# Shaping a nanobody against a Sphingopyxis Hpt domain

The target is an Hpt domain-containing protein from Sphingopyxis, and the binder is a 119-residue nanobody. The structures and binding effects described here all come from computation, and none has been measured.

Target sequence: MSRDLRVAFIESARELADLMRRARCDANWLVAAERLKSLSATFGIIPLIQLAEEAMSGVPGDPVVLREINALVESID

Starting nanobody: QVQLQESGGGLVQAGGSLRLSCAASGTIVSRNVMGWYRQAPGKQREWVAGILKTGKKMYADFVKGRFTISRDNAKNTVFLQMNSLKPEDTAVYYCNRGIFTVGGDDEPWGKGTQVTVSS

Folding the sequences together gives this model.
């Protein structure tokens, strides 16, 4: 993956995680999580696919899964 | 300077077990997302397992319950317990910080430890 694509991926993932954090309803949480899953699948980032799936099947707004997603995204240098 | 030293590989018969170790220095394993990766000859490196700062353990689908990641914070070490090994698990195994390494080439990789599973 090129450096430019990596930067774009990281910024998009951060934006989607922030949308999840700021979601005001279950539907907005699910849309953001689904977009994160699609983004992660496009780039082949399997652990982020798994966390996005957990966010979609669990309790909307779950602060544990959100903390885990943020931890994973921030682990990219 | 982060240094990661993998050990515990070897030759084992199918169905056997191995325990891999990753001793870290220059970083604190409990404060990082830590991961195991593997690479067979002629194939791309692939993610095997990860452990988040929270202690959550995550695994690639092909693991199917056969491997367990863990860490010992006092020893600053991460482990991969590998059970029910199959010939397709044959690869060099690496540990690294971060569950996913998007750039690949920019990350420091250790020498790895060879796992060979014979039929």
């Amino acid at each position: 993956m090129s450096r430019d694509l990596r930067v774009a991926f990281i910024e998009s993932a951060r934006e989607l995680a922030d949308l999840m954090r700021r979601a005001r309803c279950d539907a907005n949480w699910l849309v953001a999580a689904e977009r994160l899953k699609s983004l992660s699948a496009t780039f082949g980032i399997i652990p982020l696919i798994q966390l996005a799936e957990e966010a979609m099947s669990g309790v909307p707004g779950d602060p544990v899964v959100l903390r885990e997603i943020n931890a994973l995204v921030e682990s990219i240098d | 300077q982060v240094q990661l030293q993998e050990s515990g590989g070897g030759l084992v018969q199918a169905g056997g077990s191995l325990r891999l170790s990753c001793a870290a220095s220059g970083t604190i394993v409990s404060r990082n997302v830590m991961g195991w990766y593997r690479q067979a000859p002629g194939k791309q490196r692939e993610w095997v397992a990860g452990i988040l700062k929270t202690g959550k353990k995550m695994y690639a689908d092909f693991v199917k319950g056969r491997f367990t990641i863990s860490r010992d914070n006092a020893k600053n070490t991460v482990f991969l317990q590998m059970n029910s090994l199959k010939p397709e698990d044959t690869a060099v195994y690496y540990c690294n910080r971060g569950i996913f390494t998007v750039g690949g080439d920019d990350e420091p990789w250790g020498k790895g430890t060879q796992v060979t599973v014979s039929s």

Residues are numbered sequentially along each chain, without an antibody numbering scheme. At the start, the binder's Val33 in CDR1 lies against target Leu72 and Ser75, while framework Trp47 covers target Ile46, Pro47 and Gln50. In CDR2, Met58 rests on target Pro47, Gln50 and Leu51, and Lys56 forms a salt bridge with target Glu54. From CDR3, Ile99 meets target Pro47 and Leu72, and Phe100 meets target Phe9, Ile45 and Ile76.

Each design adds swaps to the binder of the moment, called the parent. They are carried forward only when the design scores above that parent.

## p.Ile99Val/p.Gly103Phe

With p.Ile99Val/p.Gly103Phe in CDR3, the design is a better predicted binder and becomes the parent. Val99 keeps isoleucine's contacts with target Pro47 and Leu72 and adds Ile45 and Ile76. Gly103 made no lasting contact, whereas Phe103 reaches target Arg6, Phe9, Phe43, Ile45 and Ile76, and the binder's Phe100 leaves that surface. Covering this largely hydrophobic patch plausibly helps, though neither swap is tested alone.

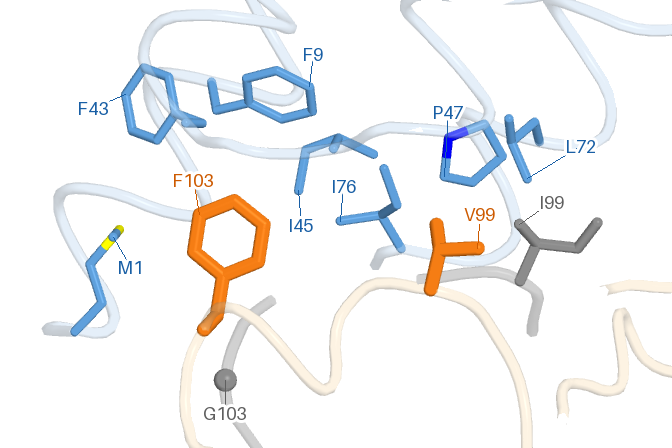
The swaps p.Ile99Val/p.Gly103Phe near target Phe9, Phe43, Ile45 and Leu72, with old side chains gray, new ones orange and target residues blue. The close-ups each come from a single predicted structure, whose polar contacts are dashed; the text follows the consensus of the predictions, so the two can differ.

## p.Leu52Asp/p.Tyr59Met/p.Gly98His/p.Phe100Lys

The combination p.Leu52Asp/p.Tyr59Met/p.Gly98His/p.Phe100Lys scores far below the parent and cannot be placed reliably on the target. In the parent, Leu52 lies against target Glu68, so an aspartate there may be repelled. Tyr59 bonds to target Gln50 through its backbone, Gly98 grazes target Ser75, and Phe100 is disengaged. The cause remains unresolved.

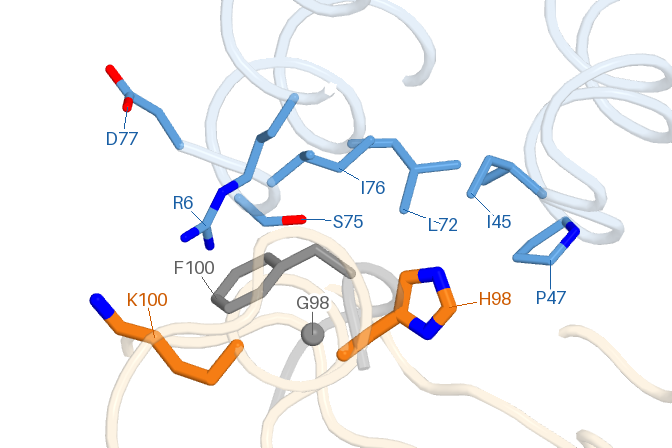
The swaps p.Gly98His/p.Phe100Lys, laid onto the parent's pose near target Arg6, Ser75 and Asp77.

## p.Leu52Phe/p.Val102Ile

The pair p.Leu52Phe/p.Val102Ile gives a poorer predicted binder. Phe52 extends leucine's contact with target Glu68 to Leu51 and Leu72, while the binder's Lys56 loses Leu51. In CDR3, Ile102 settles against target Phe43, which valine only brushed, and Glu107 gains a salt bridge to target Arg6. These mostly favorable-looking changes do not explain the decline.

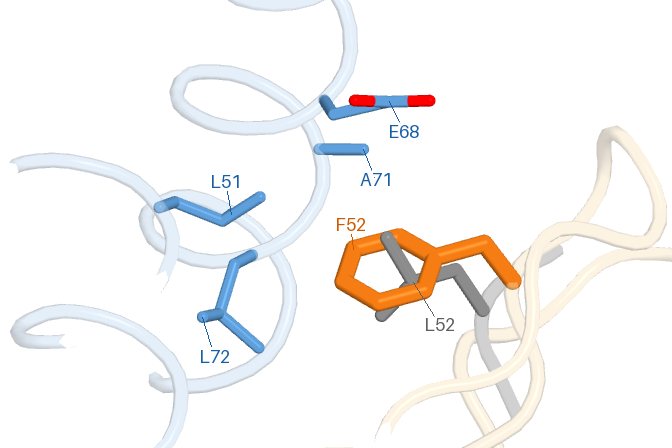
The swap p.Leu52Phe beside target Leu51, Glu68, Ala71 and Leu72.

## p.Met58Gly/p.Val99Glu

Together, p.Met58Gly/p.Val99Glu are predicted to be severely damaging, and no trustworthy binding mode emerges. Glycine removes the side chain that covered target Pro47 and Leu51. Glutamate puts a charge where valine sat among target Ile45, Pro47, Leu72 and Ile76. Burying an unpaired charge is generally costly, so either swap could be responsible.

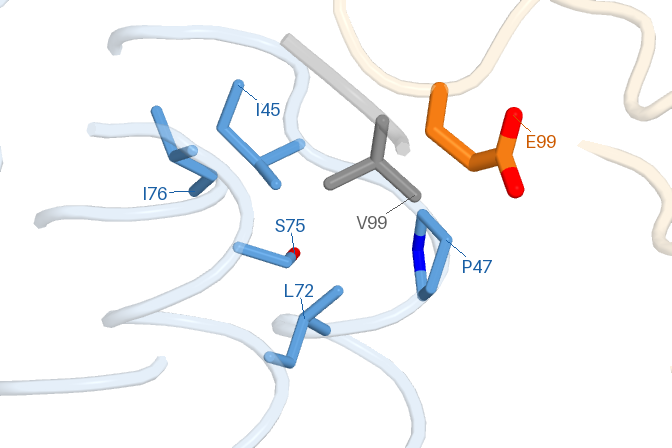
The swap p.Val99Glu with target Ile45, Pro47, Leu72 and Ile76.

## p.Leu52Val/p.Val99Pro

The design carrying p.Leu52Val/p.Val99Pro scores well below the parent. The shorter Val52 loses target Glu68 and only skims Leu72. Pro99 retains target Pro47 and Leu72 but gives up Ile45 and Ile76. Both new residues are nonpolar, which suggests that reach and shape matter too; proline also restricts the loop's backbone.

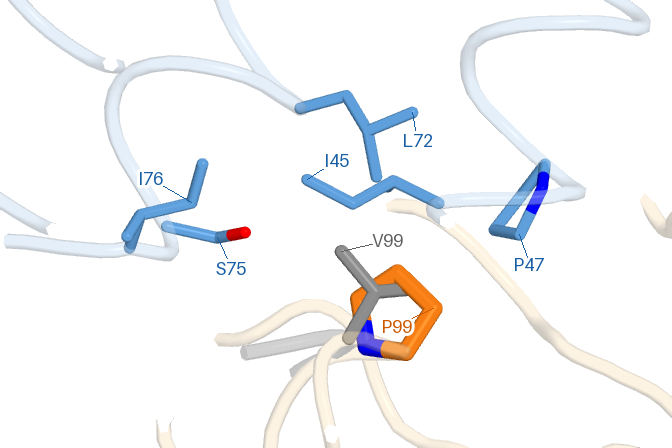
The swap p.Val99Pro among target Ile45, Pro47, Leu72 and Ile76.

## p.Val33Ile/p.Tyr59Arg/p.Gly98His/p.Asp105Gln

Introducing p.Val33Ile/p.Tyr59Arg/p.Gly98His/p.Asp105Gln yields a much poorer predicted binder. Ile33 still meets target Leu72 and Ser75, and Arg59 preserves the backbone hydrogen bond to target Gln50. His98 loses glycine's light touch on target Ser75, while Gln105 newly grazes target Arg6. The binder's Phe100 gains target Ile45, but Val99 leaves target Leu72. Histidine may disturb the base of CDR3, although these modest shifts hardly account for so large a drop.

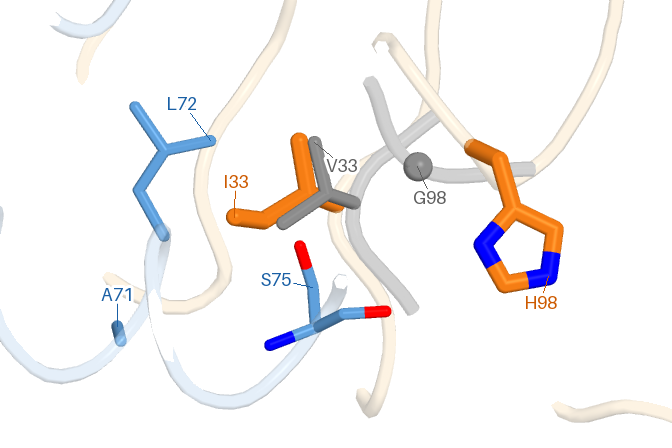
The swaps p.Val33Ile/p.Gly98His near target Ala71, Leu72 and Ser75.

## p.Leu52Tyr/p.Lys56Tyr

In CDR2, p.Leu52Tyr/p.Lys56Tyr is predicted to be highly damaging, leaving the binder's placement uncertain. The parent's Lys56 lies along target Leu51 and pairs with both Glu54 and Glu68. Tyrosine cannot supply those salt bridges, and a second bulky ring replacing Leu52 may crowd the space beside target Glu68.

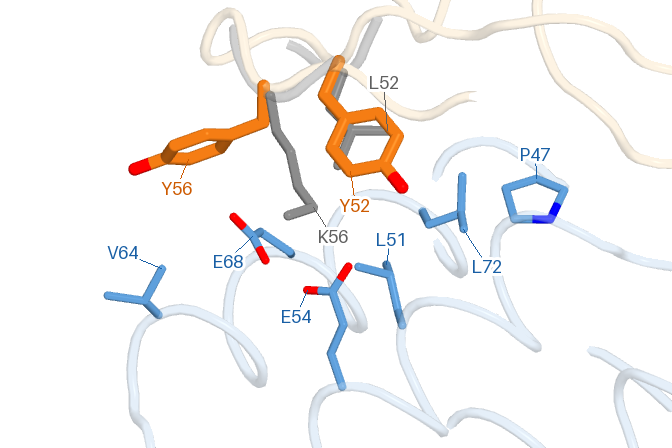
The swaps p.Leu52Tyr/p.Lys56Tyr, laid onto the parent's pose near target Leu51, Glu54 and Glu68.

## p.Met58Tyr/p.Phe100Lys

With p.Met58Tyr/p.Phe100Lys, the design falls far below the parent and has no dependable modelled orientation. A rigid ring may fit target Pro47 and Leu51 less readily than flexible methionine. Phe100 has no stable contact to lose, but lysine could alter the loop or be repelled by target Arg6.

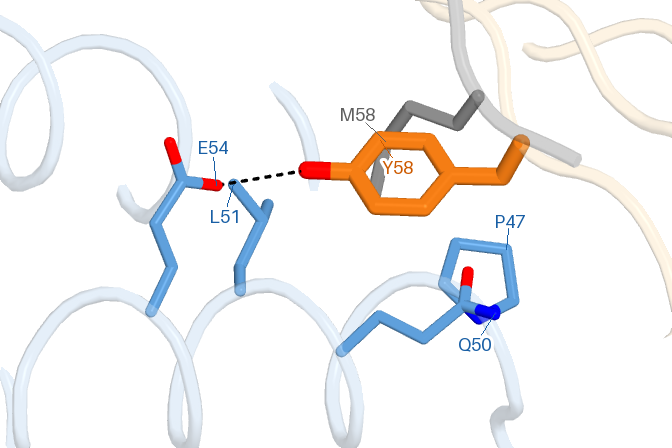
The swap p.Met58Tyr beside target Pro47, Gln50, Leu51 and Glu54.

## p.Val99His/p.Phe103Val

The swaps p.Val99His/p.Phe103Val make a poorer predicted binder. His99 abandons valine's hydrophobic site, and Val103 trades the patch around target Phe9 and Phe43 for Met1 alone. The loop appears to rearrange: Phe100 moves onto target Pro47 and Leu72, and Thr101 hydrogen-bonds to the backbone of target Gly44. These replacements apparently fall short of compensating.

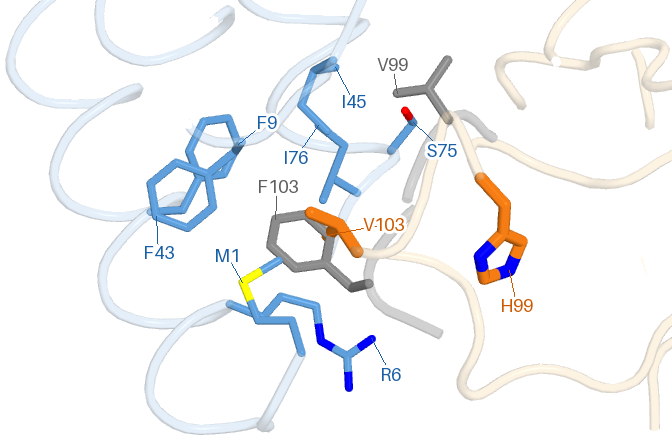
The swaps p.Val99His/p.Phe103Val with target Met1, Phe9, Phe43 and Ile76.

## p.Gly98Asp/p.Phe100Ile

The CDR3 pair p.Gly98Asp/p.Phe100Ile scores below the parent. Asp98 grazes target Pro47 instead of Ser75, which the previously disengaged position 100 now brushes. Farther away, the binder's Val33 loses target Ser75 and Leu52 loses target Glu68. A charged side chain replacing glycine may shift how the whole binder sits.

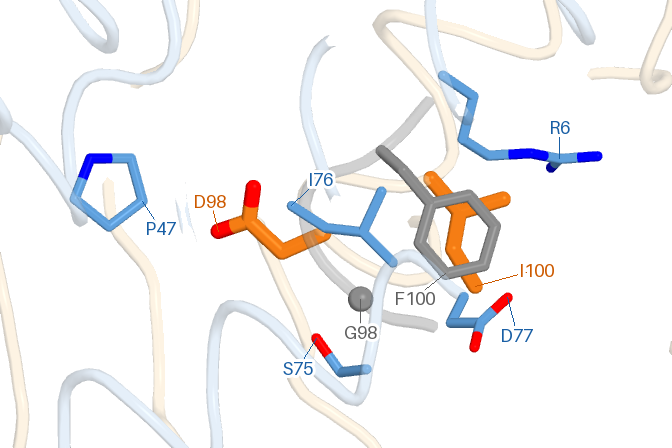
The swaps p.Gly98Asp/p.Phe100Ile near target Pro47, Ser75 and Ile76.

## p.Thr54Ala/p.Met58Leu

Making p.Thr54Ala/p.Met58Leu in CDR2 is predicted to be damaging. Ala54 loses threonine's marginal contact with target Glu68, while Leu58 meets target Pro47 and Leu51 just as methionine does. Branched leucine may fit less snugly, but the contacts offer little explanation.

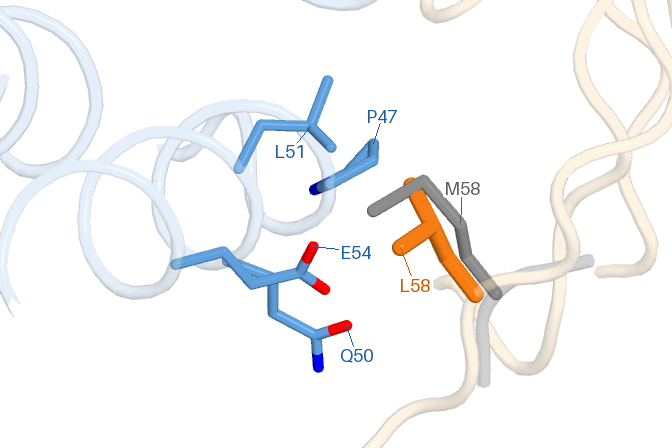
The swap p.Met58Leu next to target Pro47, Gln50 and Leu51.

## p.Leu52Ile/p.Lys56Asn/p.Phe100Gln/p.Phe103Tyr

The set p.Leu52Ile/p.Lys56Asn/p.Phe100Gln/p.Phe103Tyr produces a far poorer predicted binder, with no credible docked arrangement. Asn56 lacks the charge that paired with target Glu54 and Glu68, and Tyr103 adds a hydroxyl to a ring that occupied a mostly nonpolar patch. Both are plausible liabilities, inseparable here from the reshaping of position 52 and the change at disengaged position 100.

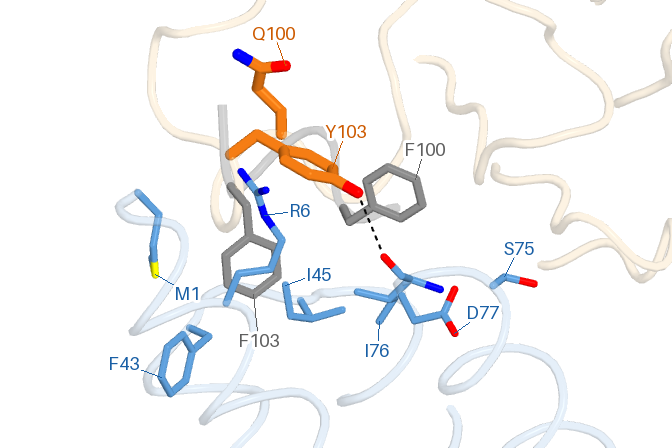
The swaps p.Phe100Gln/p.Phe103Tyr near target Arg6, Phe43, Ile45 and Ile76.

## p.Phe100Ile/p.Asp105Val

The swaps p.Phe100Ile/p.Asp105Val are predicted to be tolerated, scoring about level with the parent, which stays. Neither position holds onto the target before or after. Since Ile100 is acceptable here, Asp98 becomes the likelier cause of the decline with p.Gly98Asp/p.Phe100Ile.

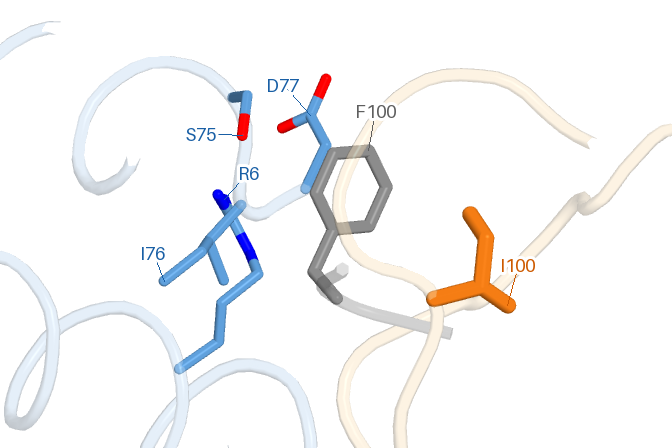
The swap p.Phe100Ile with target Arg6, Ser75, Ile76 and Asp77.

## p.Val99Asn/p.Phe103Arg

With p.Val99Asn/p.Phe103Arg, the design scores below the parent. Polar Asn99 leaves valine's hydrophobic partners and only skims target Ser75. Arg103 gives up the ring's contacts and brings a positive charge close to target Arg6. Lost burial and repulsion probably both contribute.

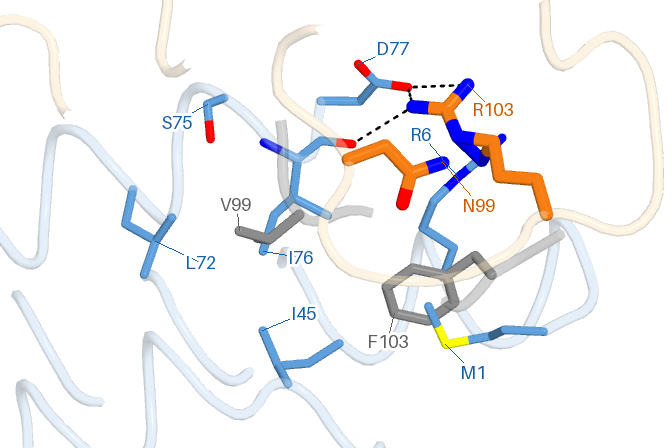
The swaps p.Val99Asn/p.Phe103Arg near target Arg6, Ile45, Leu72 and Ser75.

## p.Val33Ile/p.Leu52Phe/p.Phe100Gln/p.Asp105Gly

The combination p.Val33Ile/p.Leu52Phe/p.Phe100Gln/p.Asp105Gly is predicted to be advantageous and becomes the parent. Ile33 keeps target Leu72 and exchanges Ser75 for Ala71, while Phe52 adds target Leu51 and Leu72 to Glu68. Two formerly idle positions approach the target: Gln100 rests against its Asp77, and Gly105 brushes its Arg6 and Asp77.

The binder's Val99 now makes backbone hydrogen bonds with target Ser75 and Asp77, although Lys56 loses target Leu51 and Phe103 loses target Ile76. The new backbone pairing may secure CDR3. Ile33, Phe52 and Gln100 each appeared earlier in lower-scoring designs, so their value seems to depend on the accompanying swaps.

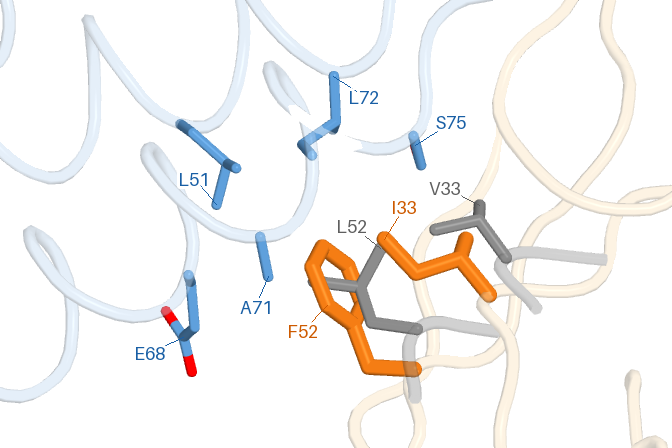
The swaps p.Val33Ile/p.Leu52Phe beside target Leu51, Glu68, Ala71 and Leu72.

## p.Met58Ser/p.Gln100His

The pair p.Met58Ser/p.Gln100His scores far below the new parent. Ser58 hydrogen-bonds to target Gln50 but no longer covers Pro47 and Leu51, which the binder's Phe52 and Lys56 respectively pick up. His100 leaves target Asp77 and grazes Arg6. The binder's Val99 loses target Pro47 and its bond to the Ser75 backbone, and Ile33 loses target Ala71. The new polar contact seems a poor exchange for methionine's nonpolar surface, though histidine may share the blame.

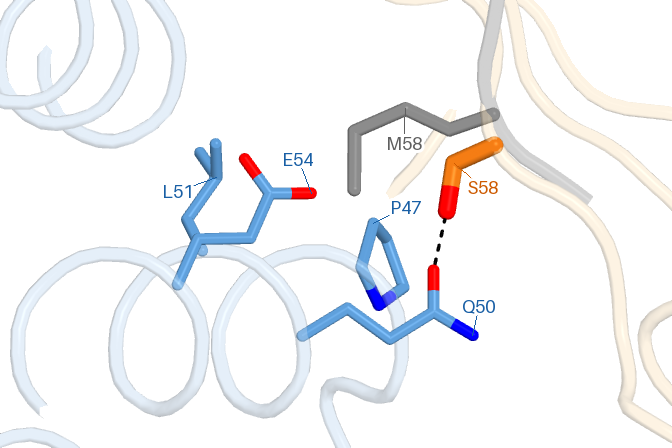
The swap p.Met58Ser with target Pro47, Gln50 and Leu51.

## p.Thr101Trp/p.Asp106Thr

Adding p.Thr101Trp/p.Asp106Thr gives a better predicted binder, which takes over as parent. Thr101 met only target Ile45. Trp101 spreads across target Leu5, Arg6, Phe9, Phe43, Ile45 and Ile76 and pairs backbone to backbone with Asp77, while the binder's Phe103 withdraws from target Arg6 and Phe43.

Thr106 gives up aspartate's salt bridges to target Arg3 and Arg6. However, it removes a negative charge beside target Asp77, keeps the backbone hydrogen bond to that residue and adds a side-chain bond. Broader burial and reduced repulsion may both help.

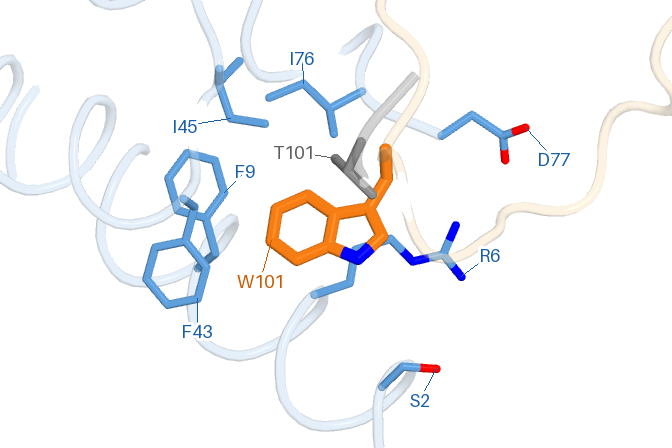
The swap p.Thr101Trp among target Arg6, Phe9, Phe43, Ile45 and Ile76.

## p.Lys56Gln/p.Gly98Arg

The swaps p.Lys56Gln/p.Gly98Arg are predicted to be strongly damaging. Gln56 still touches target Glu68 but cannot form salt bridges with it or Glu54. Where glycine only grazed target Ser75, Arg98 bonds to the target backbone at Ser75 and Ile76 and lies against Asp77, but also approaches the positive Arg6. The binder's Val99 shifts from target Pro47 toward Ser75, and Glu107 loses its packing with target Asp77. Lost charge pairing and loop displacement probably outweigh the new bonds.

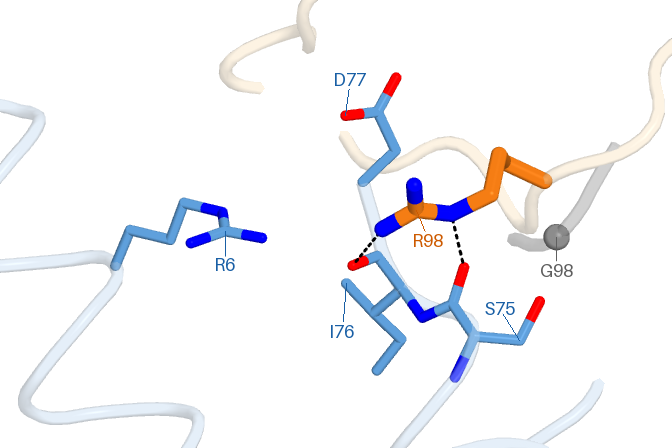
The swap p.Gly98Arg near target Arg6, Ser75, Ile76 and Asp77.

## The final design and what the target wants

The best design overall carries p.Val33Ile/p.Leu52Phe/p.Ile99Val/p.Phe100Gln/p.Thr101Trp/p.Gly103Phe/p.Asp105Gly/p.Asp106Thr. It is a far better predicted binder than the starting nanobody, and its interface is modelled with confidence.

Final nanobody: QVQLQESGGGLVQAGGSLRLSCAASGTIVSRNIMGWYRQAPGKQREWVAGIFKTGKKMYADFVKGRFTISRDNAKNTVFLQMNSLKPEDTAVYYCNRGVQWVFGGTEPWGKGTQVTVSS

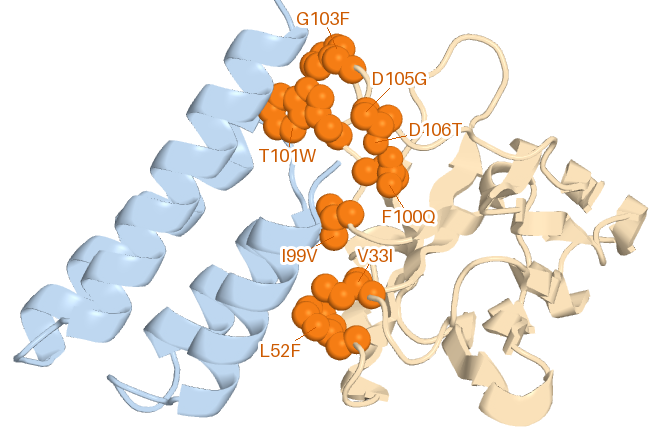
The whole final complex, with the target pale blue, the binder pale orange and side chains that differ from the start shown as orange spheres.

The predictions favor a large aromatic side chain over target Phe9, Phe43, Ile45 and Ile76, a role that passes from the binder's Phe100 to Phe103 and finally Trp101. They also favor compact, nonpolar Val99 against target Pro47 and Leu72, with its backbone bonded to target Ser75 and Asp77. Neutral, polar Gln100 and Thr106 suit the surroundings of target Asp77.

Along the target helices, the favored binder has hydrophobic Ile33 and Phe52 by target Leu72, Trp47 and flexible Met58 over target Pro47 and Gln50, and positive Lys56 between target Glu54 and Glu68.

The predictions argue against polar residues or proline at binder position 99, any side chain at Gly98, replacing Met58 or Lys56, and adding positive charge near target Arg6. Because the swaps always come in groups, these preferences are inferences from recurring patterns.